Client: The target is a DUF4286 domain-containing protein from Bacteroidota.

Target sequence: MLILNVTSKVAHRIEQEWKAWTKDVWIPRMLATGFFGEFRFCKLRENDDEEGRMYVVQMYCDSEENYQTFLNEYDELIRQEAYARFGDAFIAFRTVMETLH

Starting binder: MKTFRELFLERLKEQAKKYGFTLTSENGDESVSFKKETKKGIIELTVFFKTPNEAENPVGPPLFKAKDEEDLEEKAKATADTILRIAMSIIALN

This is the structural model for those sequences.
Amino acid sequence: MLILNVTSKVAHRIEQEWKAWTKDVWIPRMLATGFFGEFRFCKLRENDDEEGRMYVVQMYCDSEENYQTFLNEYDELIRQEAYARFGDAFIAFRTVMETLH
Amino acid sequence: MKTFRELFLERLKEQAKKYGFTLTSENGDESVSFKKETKKGIIELTVFFKTPNEAENPVGPPLFKAKDEEDLEEKAKATADTILRIAMSIIALN
């Protein structure tokens, strides 16, 4: 199983709007692709600072082939939607992992 | 004068190497990717960030706004260090 882990640092001024959008728009869009069957949405407890707050979304995909199709067909469009809405008030990075059991 | 992005990327590459990551791609102003092989598998780290015209704003984007050039360098480096530390923590959890 593959885990797409997206970590975001989000400026305090957009935090509530970003959380609502992530929960009500972005995660449902990812699920609607059919390539992810499960998710986790978490706040990082130890990384708050004066500039922003850290959040993690994990999306779970059961095949490499499906994950590659997602990257080729959906990823850029969905990612650009966040940039269009929130501009430079957040930064995100992804860590792709494979479960071993 | 270097921008936030330039200072950030320099530090990110430096720190990634120290954690055993290998740079795999660099897509202009939009992203940079690394890979690390571990006993538990392959880990891919891709950093995306939207930067408005940073060359015209030496204090950096609003999220990382700096007071002066020294503060800009400090913020850029701290951001890169934080990204790698969190990535390594996530890896340790899996």

Consultant: All structures and binding effects discussed here are computed, not measured.

Client: True or false: F48→I + I86→K in the binder strengthens binding to the target.

Consultant: False; predicted binding gets weaker. In the parent sequence, F48 on strand 3 rests against target R79 and R94 and makes a backbone hydrogen bond with A92, while I86 on helix 2 meets target L44 and F93. The variant has no reliable pose. Losing the ring or putting a charge among hydrophobic residues could each be responsible.

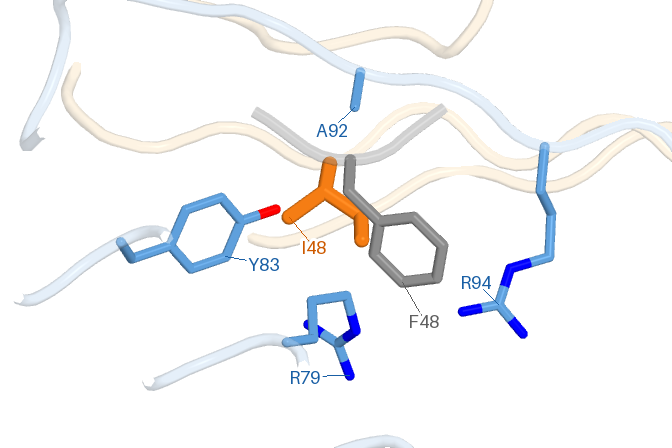
F48→I overlaid on the earlier pose near target R79, Y83, A92 and R94, with the old side chain gray, the new one orange and target residues blue. Here and below, any dashes link polar atoms that lie close in one sampled model; the text counts only contacts that most of the models share.

Client: Is the I42→M variant an improvement over the parent sequence?

Consultant: No, it's predicted to be on par. I42 on strand 3 only grazes target V96, and methionine finds no lasting contact, so little seems to be at stake.

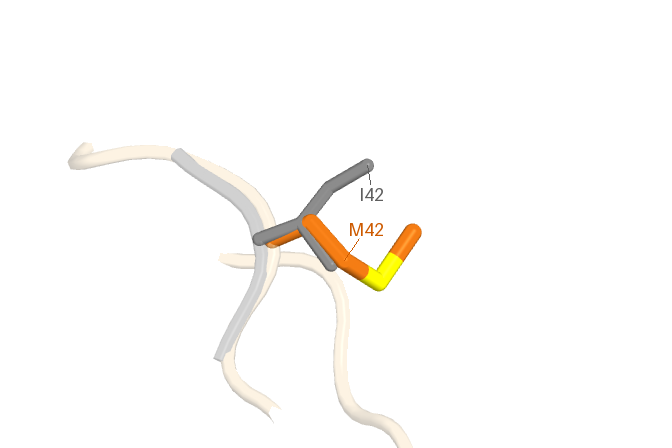
I42→M, with no target residue close enough to draw.

Client: Will the target be bound less tightly after F64→K?

Consultant: No, about equally tightly in the model. This loop position gives up target K9 and I91, and binder L63 loses target A11, while binder I86 gains target M54. The ring appears dispensable.

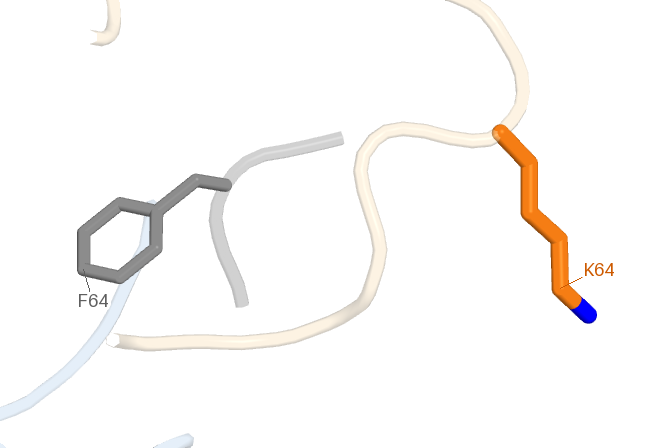
F64→K, with no target residue within drawing range.

Client: True or false: I43→K + I83→L strengthens binding.

Consultant: False; computed binding weakens. I43 on strand 3 brushes target T95 and V96, and I83 on helix 2 leans on target F93. With no dependable pose for the variant, I can't separate the new charge from the altered branching.

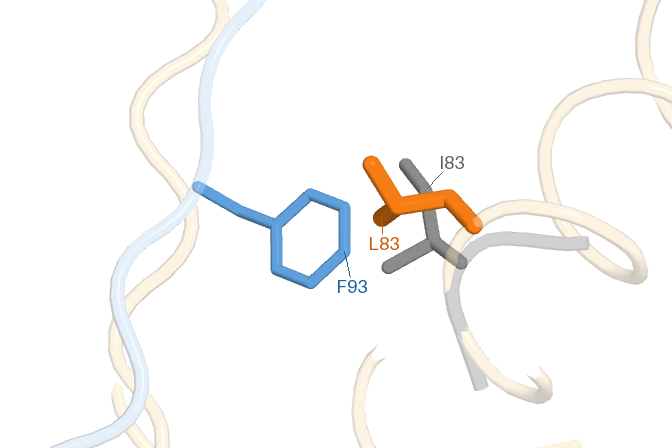
I83→L overlaid on the earlier pose beside target F93.

Client: Does F64→H improve on the parent sequence?

Consultant: No, the prediction is level. Histidine trades target K9 and I91 for E51, and binder I86 again picks up target M54. Polar side chains seem acceptable at 64.

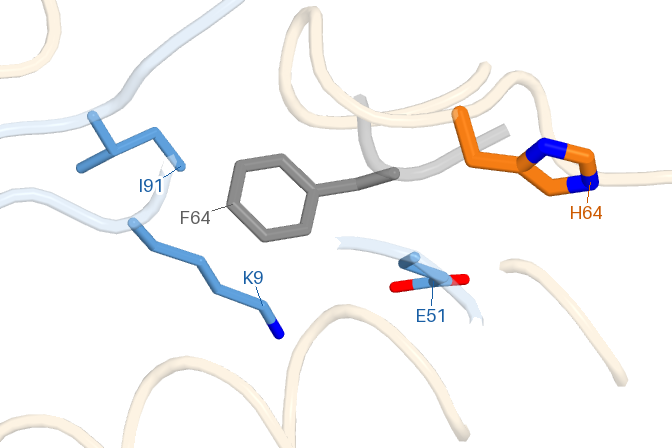
F64→H with target K9, E51 and I91.

Client: Will binding be looser after I83→Y?

Consultant: Yes, it's predicted to be looser. Isoleucine sits against target F93, whereas the tyrosine variant yields no trustworthy pose. A bulky ring with a hydroxyl may not fit this hydrophobic spot.

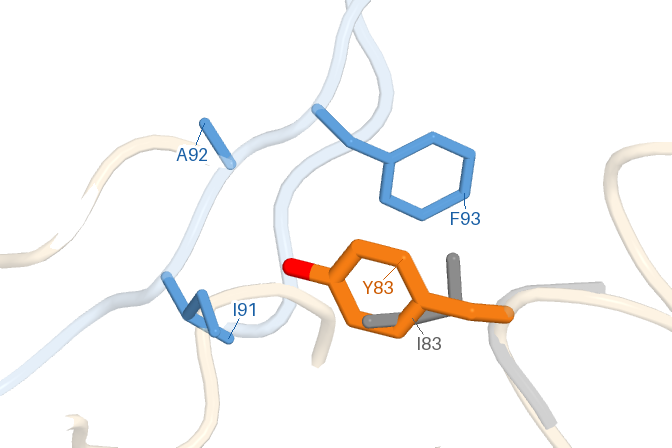
I83→Y overlaid on the earlier pose near target I91, A92 and F93.

Client: True or false: P62→A + F64→Y strengthens binding.

Consultant: False; modelled binding is essentially unchanged. In the loop, proline's contact with target D88 fades to alanine's light touch on R13 and D88. Tyrosine keeps target K9 and I91, reaches E51 and hydrogen-bonds to K9, while binder F49's backbone bonds to target Y83. These extra contacts bring no net predicted gain.

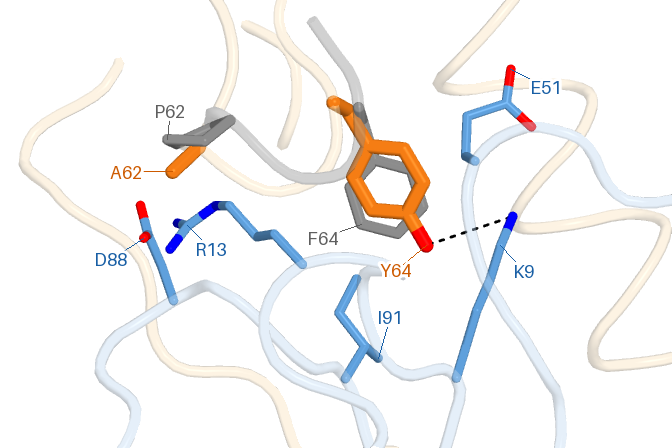
P62→A + F64→Y with target K9, R13, E51, D88 and I91.

Client: Is F49→L an improvement?

Consultant: No, it's computed to be on par. F49 on strand 3 only skims target Y83, and leucine holds no contact, though binder N53 gains target D88. This ring probably contributes little.

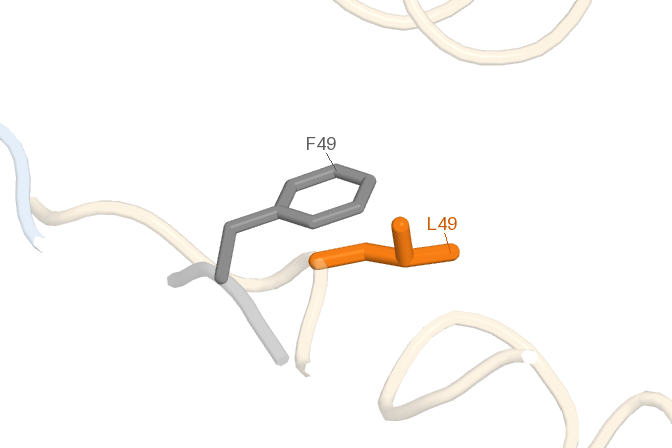
F49→L, with no target residue near enough to show.

Client: Will the target be held less tightly after T46→Q + I90→S?

Consultant: No, about equally tightly by prediction, although the variant's pose is uncertain. T46 on strand 3 pairs with target R94 through its backbone, which glutamine could also do. I90 on helix 2 meets target N5 and M97, and the contacts don't explain why serine is tolerated.

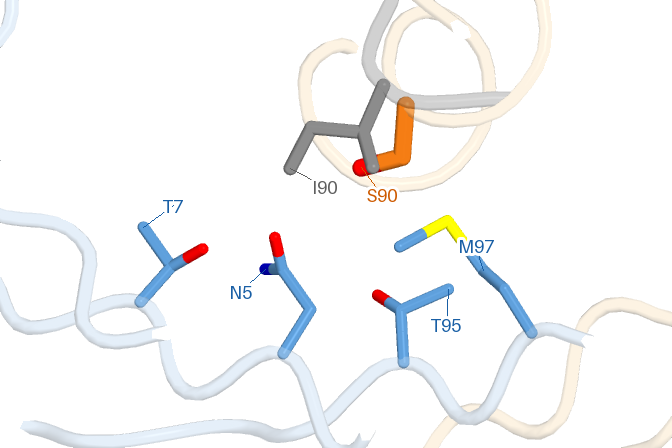
I90→S with target N5, T7, T95 and M97.

Client: True or false: F64→Y alone strengthens binding.

Consultant: False; predicted binding hardly moves. This time tyrosine swaps target K9 and I91 for E51, without the hydrogen bond. Lysine, histidine and tyrosine all match phenylalanine, suggesting a permissive position.

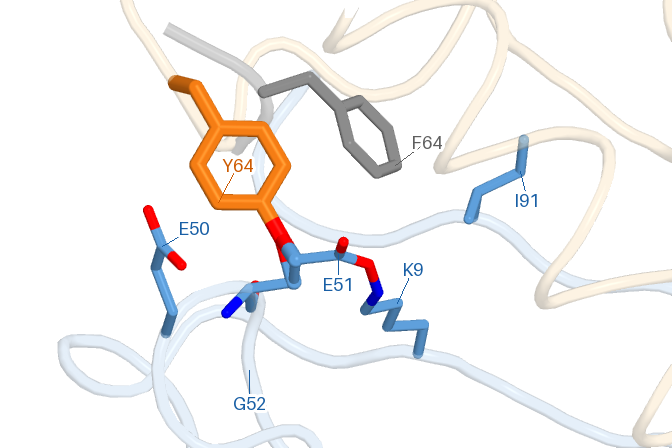
F64→Y with target K9, E50, E51, G52 and I91.

Client: Is K50→P better than the parent sequence?

Consultant: No, it's level in the model. The loop lysine touches target G87. Proline adds Y83, F90 and I91, and the binder's own I91 gains target T95. The contacts don't explain the lack of benefit.

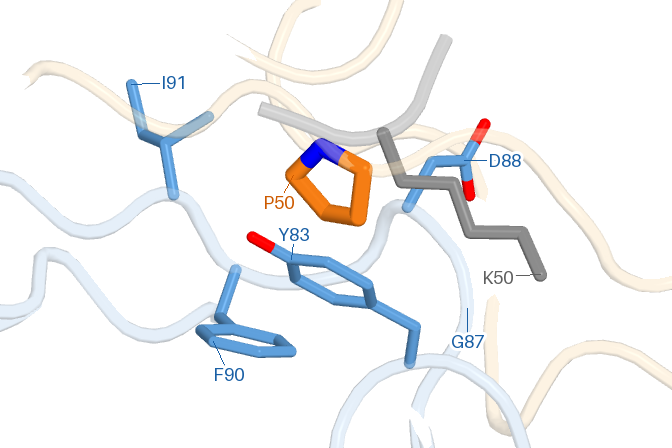
K50→P with target Y83, G87, D88, F90 and I91.

Client: Will binding be less tight after F48→V?

Consultant: Yes, less tight in the prediction, and no convincing pose emerges. Arginine side chains pair well with flat aromatic rings, and valine is probably too small to span target R79 and R94 as phenylalanine does.

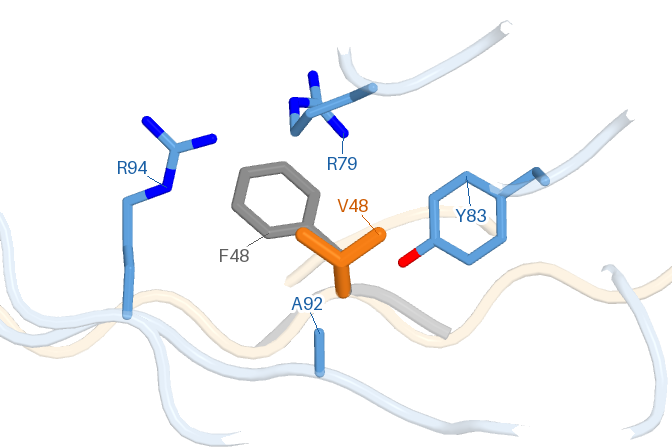
F48→V with target R79, Y83, A92 and R94.

Client: True or false: V59→F + P61→E strengthens binding.

Consultant: True, predicted binding improves, and this becomes the parent sequence. Neither loop position had a lasting target contact. Now F59 nestles against target I14, E17 and F86, and E61 makes a hydrogen bond with target R13 involving the backbone. Binder F8, F48 and A87 also gain target I91, A92 and F93, respectively. The loop seems to provide a new foothold, though neither mutation can take sole credit.

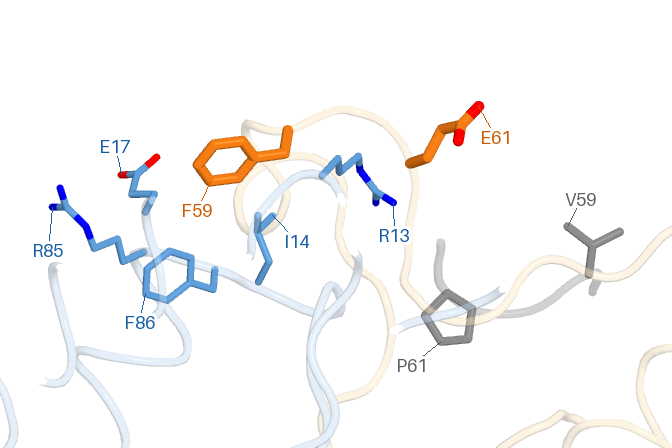
V59→F + P61→E with target R13, I14, E17, R85 and F86.

Client: Is G41→F an improvement over that parent sequence?

Consultant: Yes, a large predicted improvement, and it is carried forward. Glycine on strand 3 merely grazes target L100, whereas phenylalanine covers target I3, M97 and T99. Binder K40 and I42 gain backbone hydrogen bonds with target L100 and E98, and I42 also lies against E98. The ring plausibly fills a hydrophobic patch and extends the strand pairing, outweighing the packing lost at binder K40, F49 and A87.

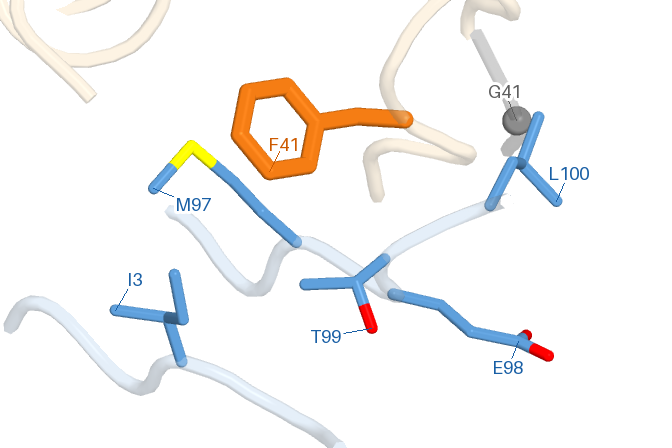
G41→F with target I3, M97, E98, T99 and L100.

Client: Will the target be bound less tightly after F41→A + E61→M?

Consultant: Yes, far less tightly in the model. Alanine leaves the ring's patch and just brushes target E98 and L100. Methionine exchanges the bond to target R13 for a backbone bond with D88 and contact with F90 and I91, while binder L63 loses target A89. Either mutation could contribute.

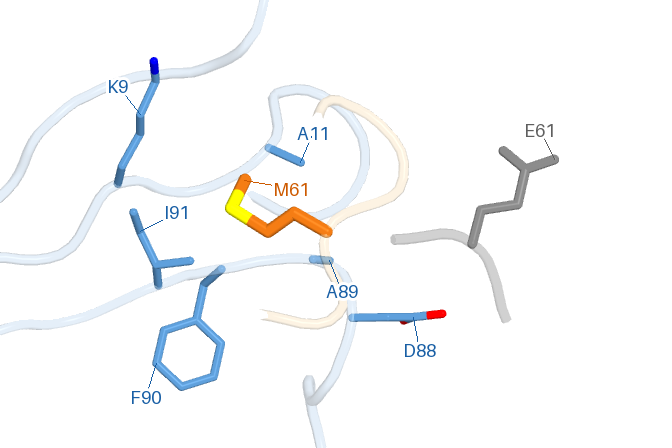
E61→M with target K9, A11, D88, A89, F90 and I91.

Client: True or false: E61→D strengthens binding.

Consultant: False; computed binding gets much weaker. Aspartate loses the bond to target R13 and only skims D88, and binder L63 loses target K9. The charge is unchanged, so side-chain length or loop shape probably matters.

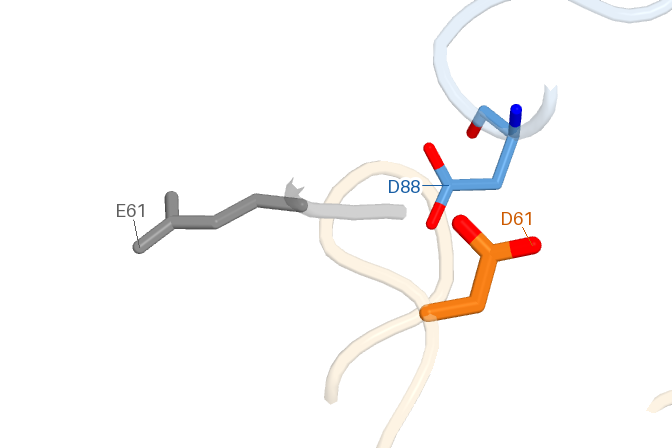
E61→D with target D88.

Client: Is F48→V an improvement in the current parent sequence?

Consultant: No, it's a big step backward by prediction. Valine keeps target R79 but loses R94 and A92, including the backbone bond, and binder N94 loses its hydrogen bond to target Q58. The ring apparently helps hold this end of the strand in place.

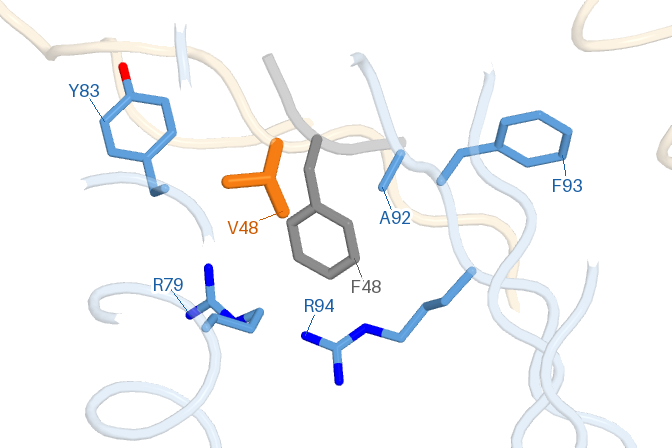
F48→V with target R79, Y83, A92, F93 and R94.

Client: Will binding be looser after K40→Y + A87→I?

Consultant: Yes, it's predicted to be much looser. Loop position 40 keeps its backbone bond with target L100. On helix 2, alanine lightly touches target F93 and T95, but isoleucine touches only T95. Binder I86 loses target F93, and binder N94 loses target M97. Added bulk may displace the helix, though neither mutation is tested alone.

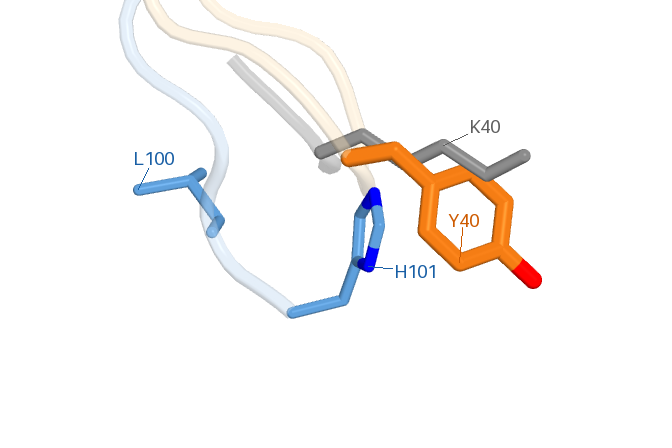
K40→Y with target L100 and H101.

Client: True or false: I42→K + I86→V strengthens binding.

Consultant: True, modelled binding improves, and both mutations are kept. K42 preserves isoleucine's backbone bond with target E98 and its contacts with E98 and L100, placing a positive charge near an acidic residue. V86 keeps target F93 and trades L44 for M54. Binder T82 also gains target M54, while binder L63 loses target K9. Charge matching or a closer helix fit could explain the gain.

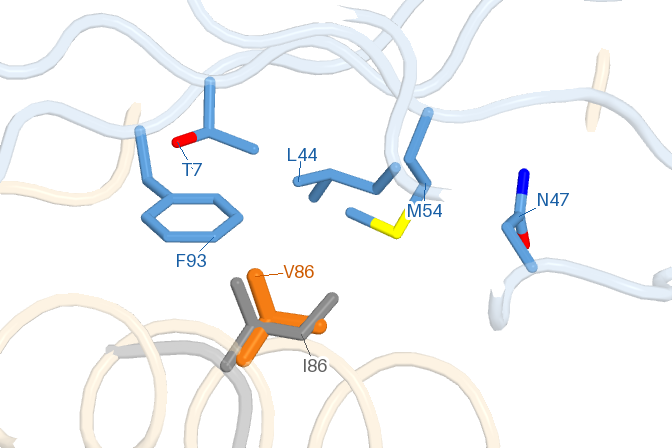
I86→V with target T7, L44, N47, M54 and F93.

Client: Which design is best overall?

Consultant: That last variant, which carries G41→F + I42→K + V59→F + P61→E + I86→V. It is predicted to bind far better than the starting binder, with a confidently modelled interface.

Final sequence: MKTFRELFLERLKEQAKKYGFTLTSENGDESVSFKKETKKFKIELTVFFKTPNEAENPFGEPLFKAKDEEDLEEKAKATADTILRVAMSIIALN

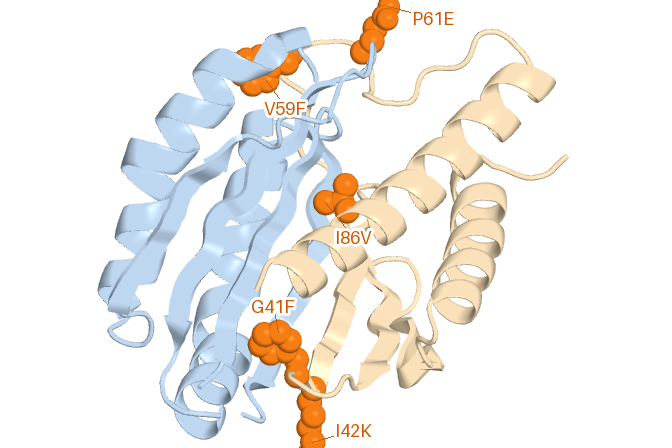
The final complex, with the target pale blue, the binder pale orange and side chains that differ from the start as orange spheres.

Client: What does this target want from a binder?

Consultant: The predictions favor extended strand pairing, with binder positions 40, 42, 44, 46 and 48 making backbone bonds to target L100, E98, V96, R94 and A92. They favor phenylalanine near each end, at 41 over target M97 and T99 and at 48 against target R79 and R94. Binder L45, V47, I83 and V86 surround target F93 with aliphatic side chains, and lysine at 42 accompanies the valine in the best design. In the loop, the favored pair is F59 against target I14, E17 and F86, with E61 by target R13, while binder L63 covers target A11 and A89 to I91.

Binder positions 49, 50 and 64 look tolerant of the substitutions tried in the starting design. The predictions argue against shrinking the rings at 41 and 48, shortening E61 or putting tyrosine at 83. Lysine at 86 and extra bulk at 87 also look risky, though each appears only alongside another mutation.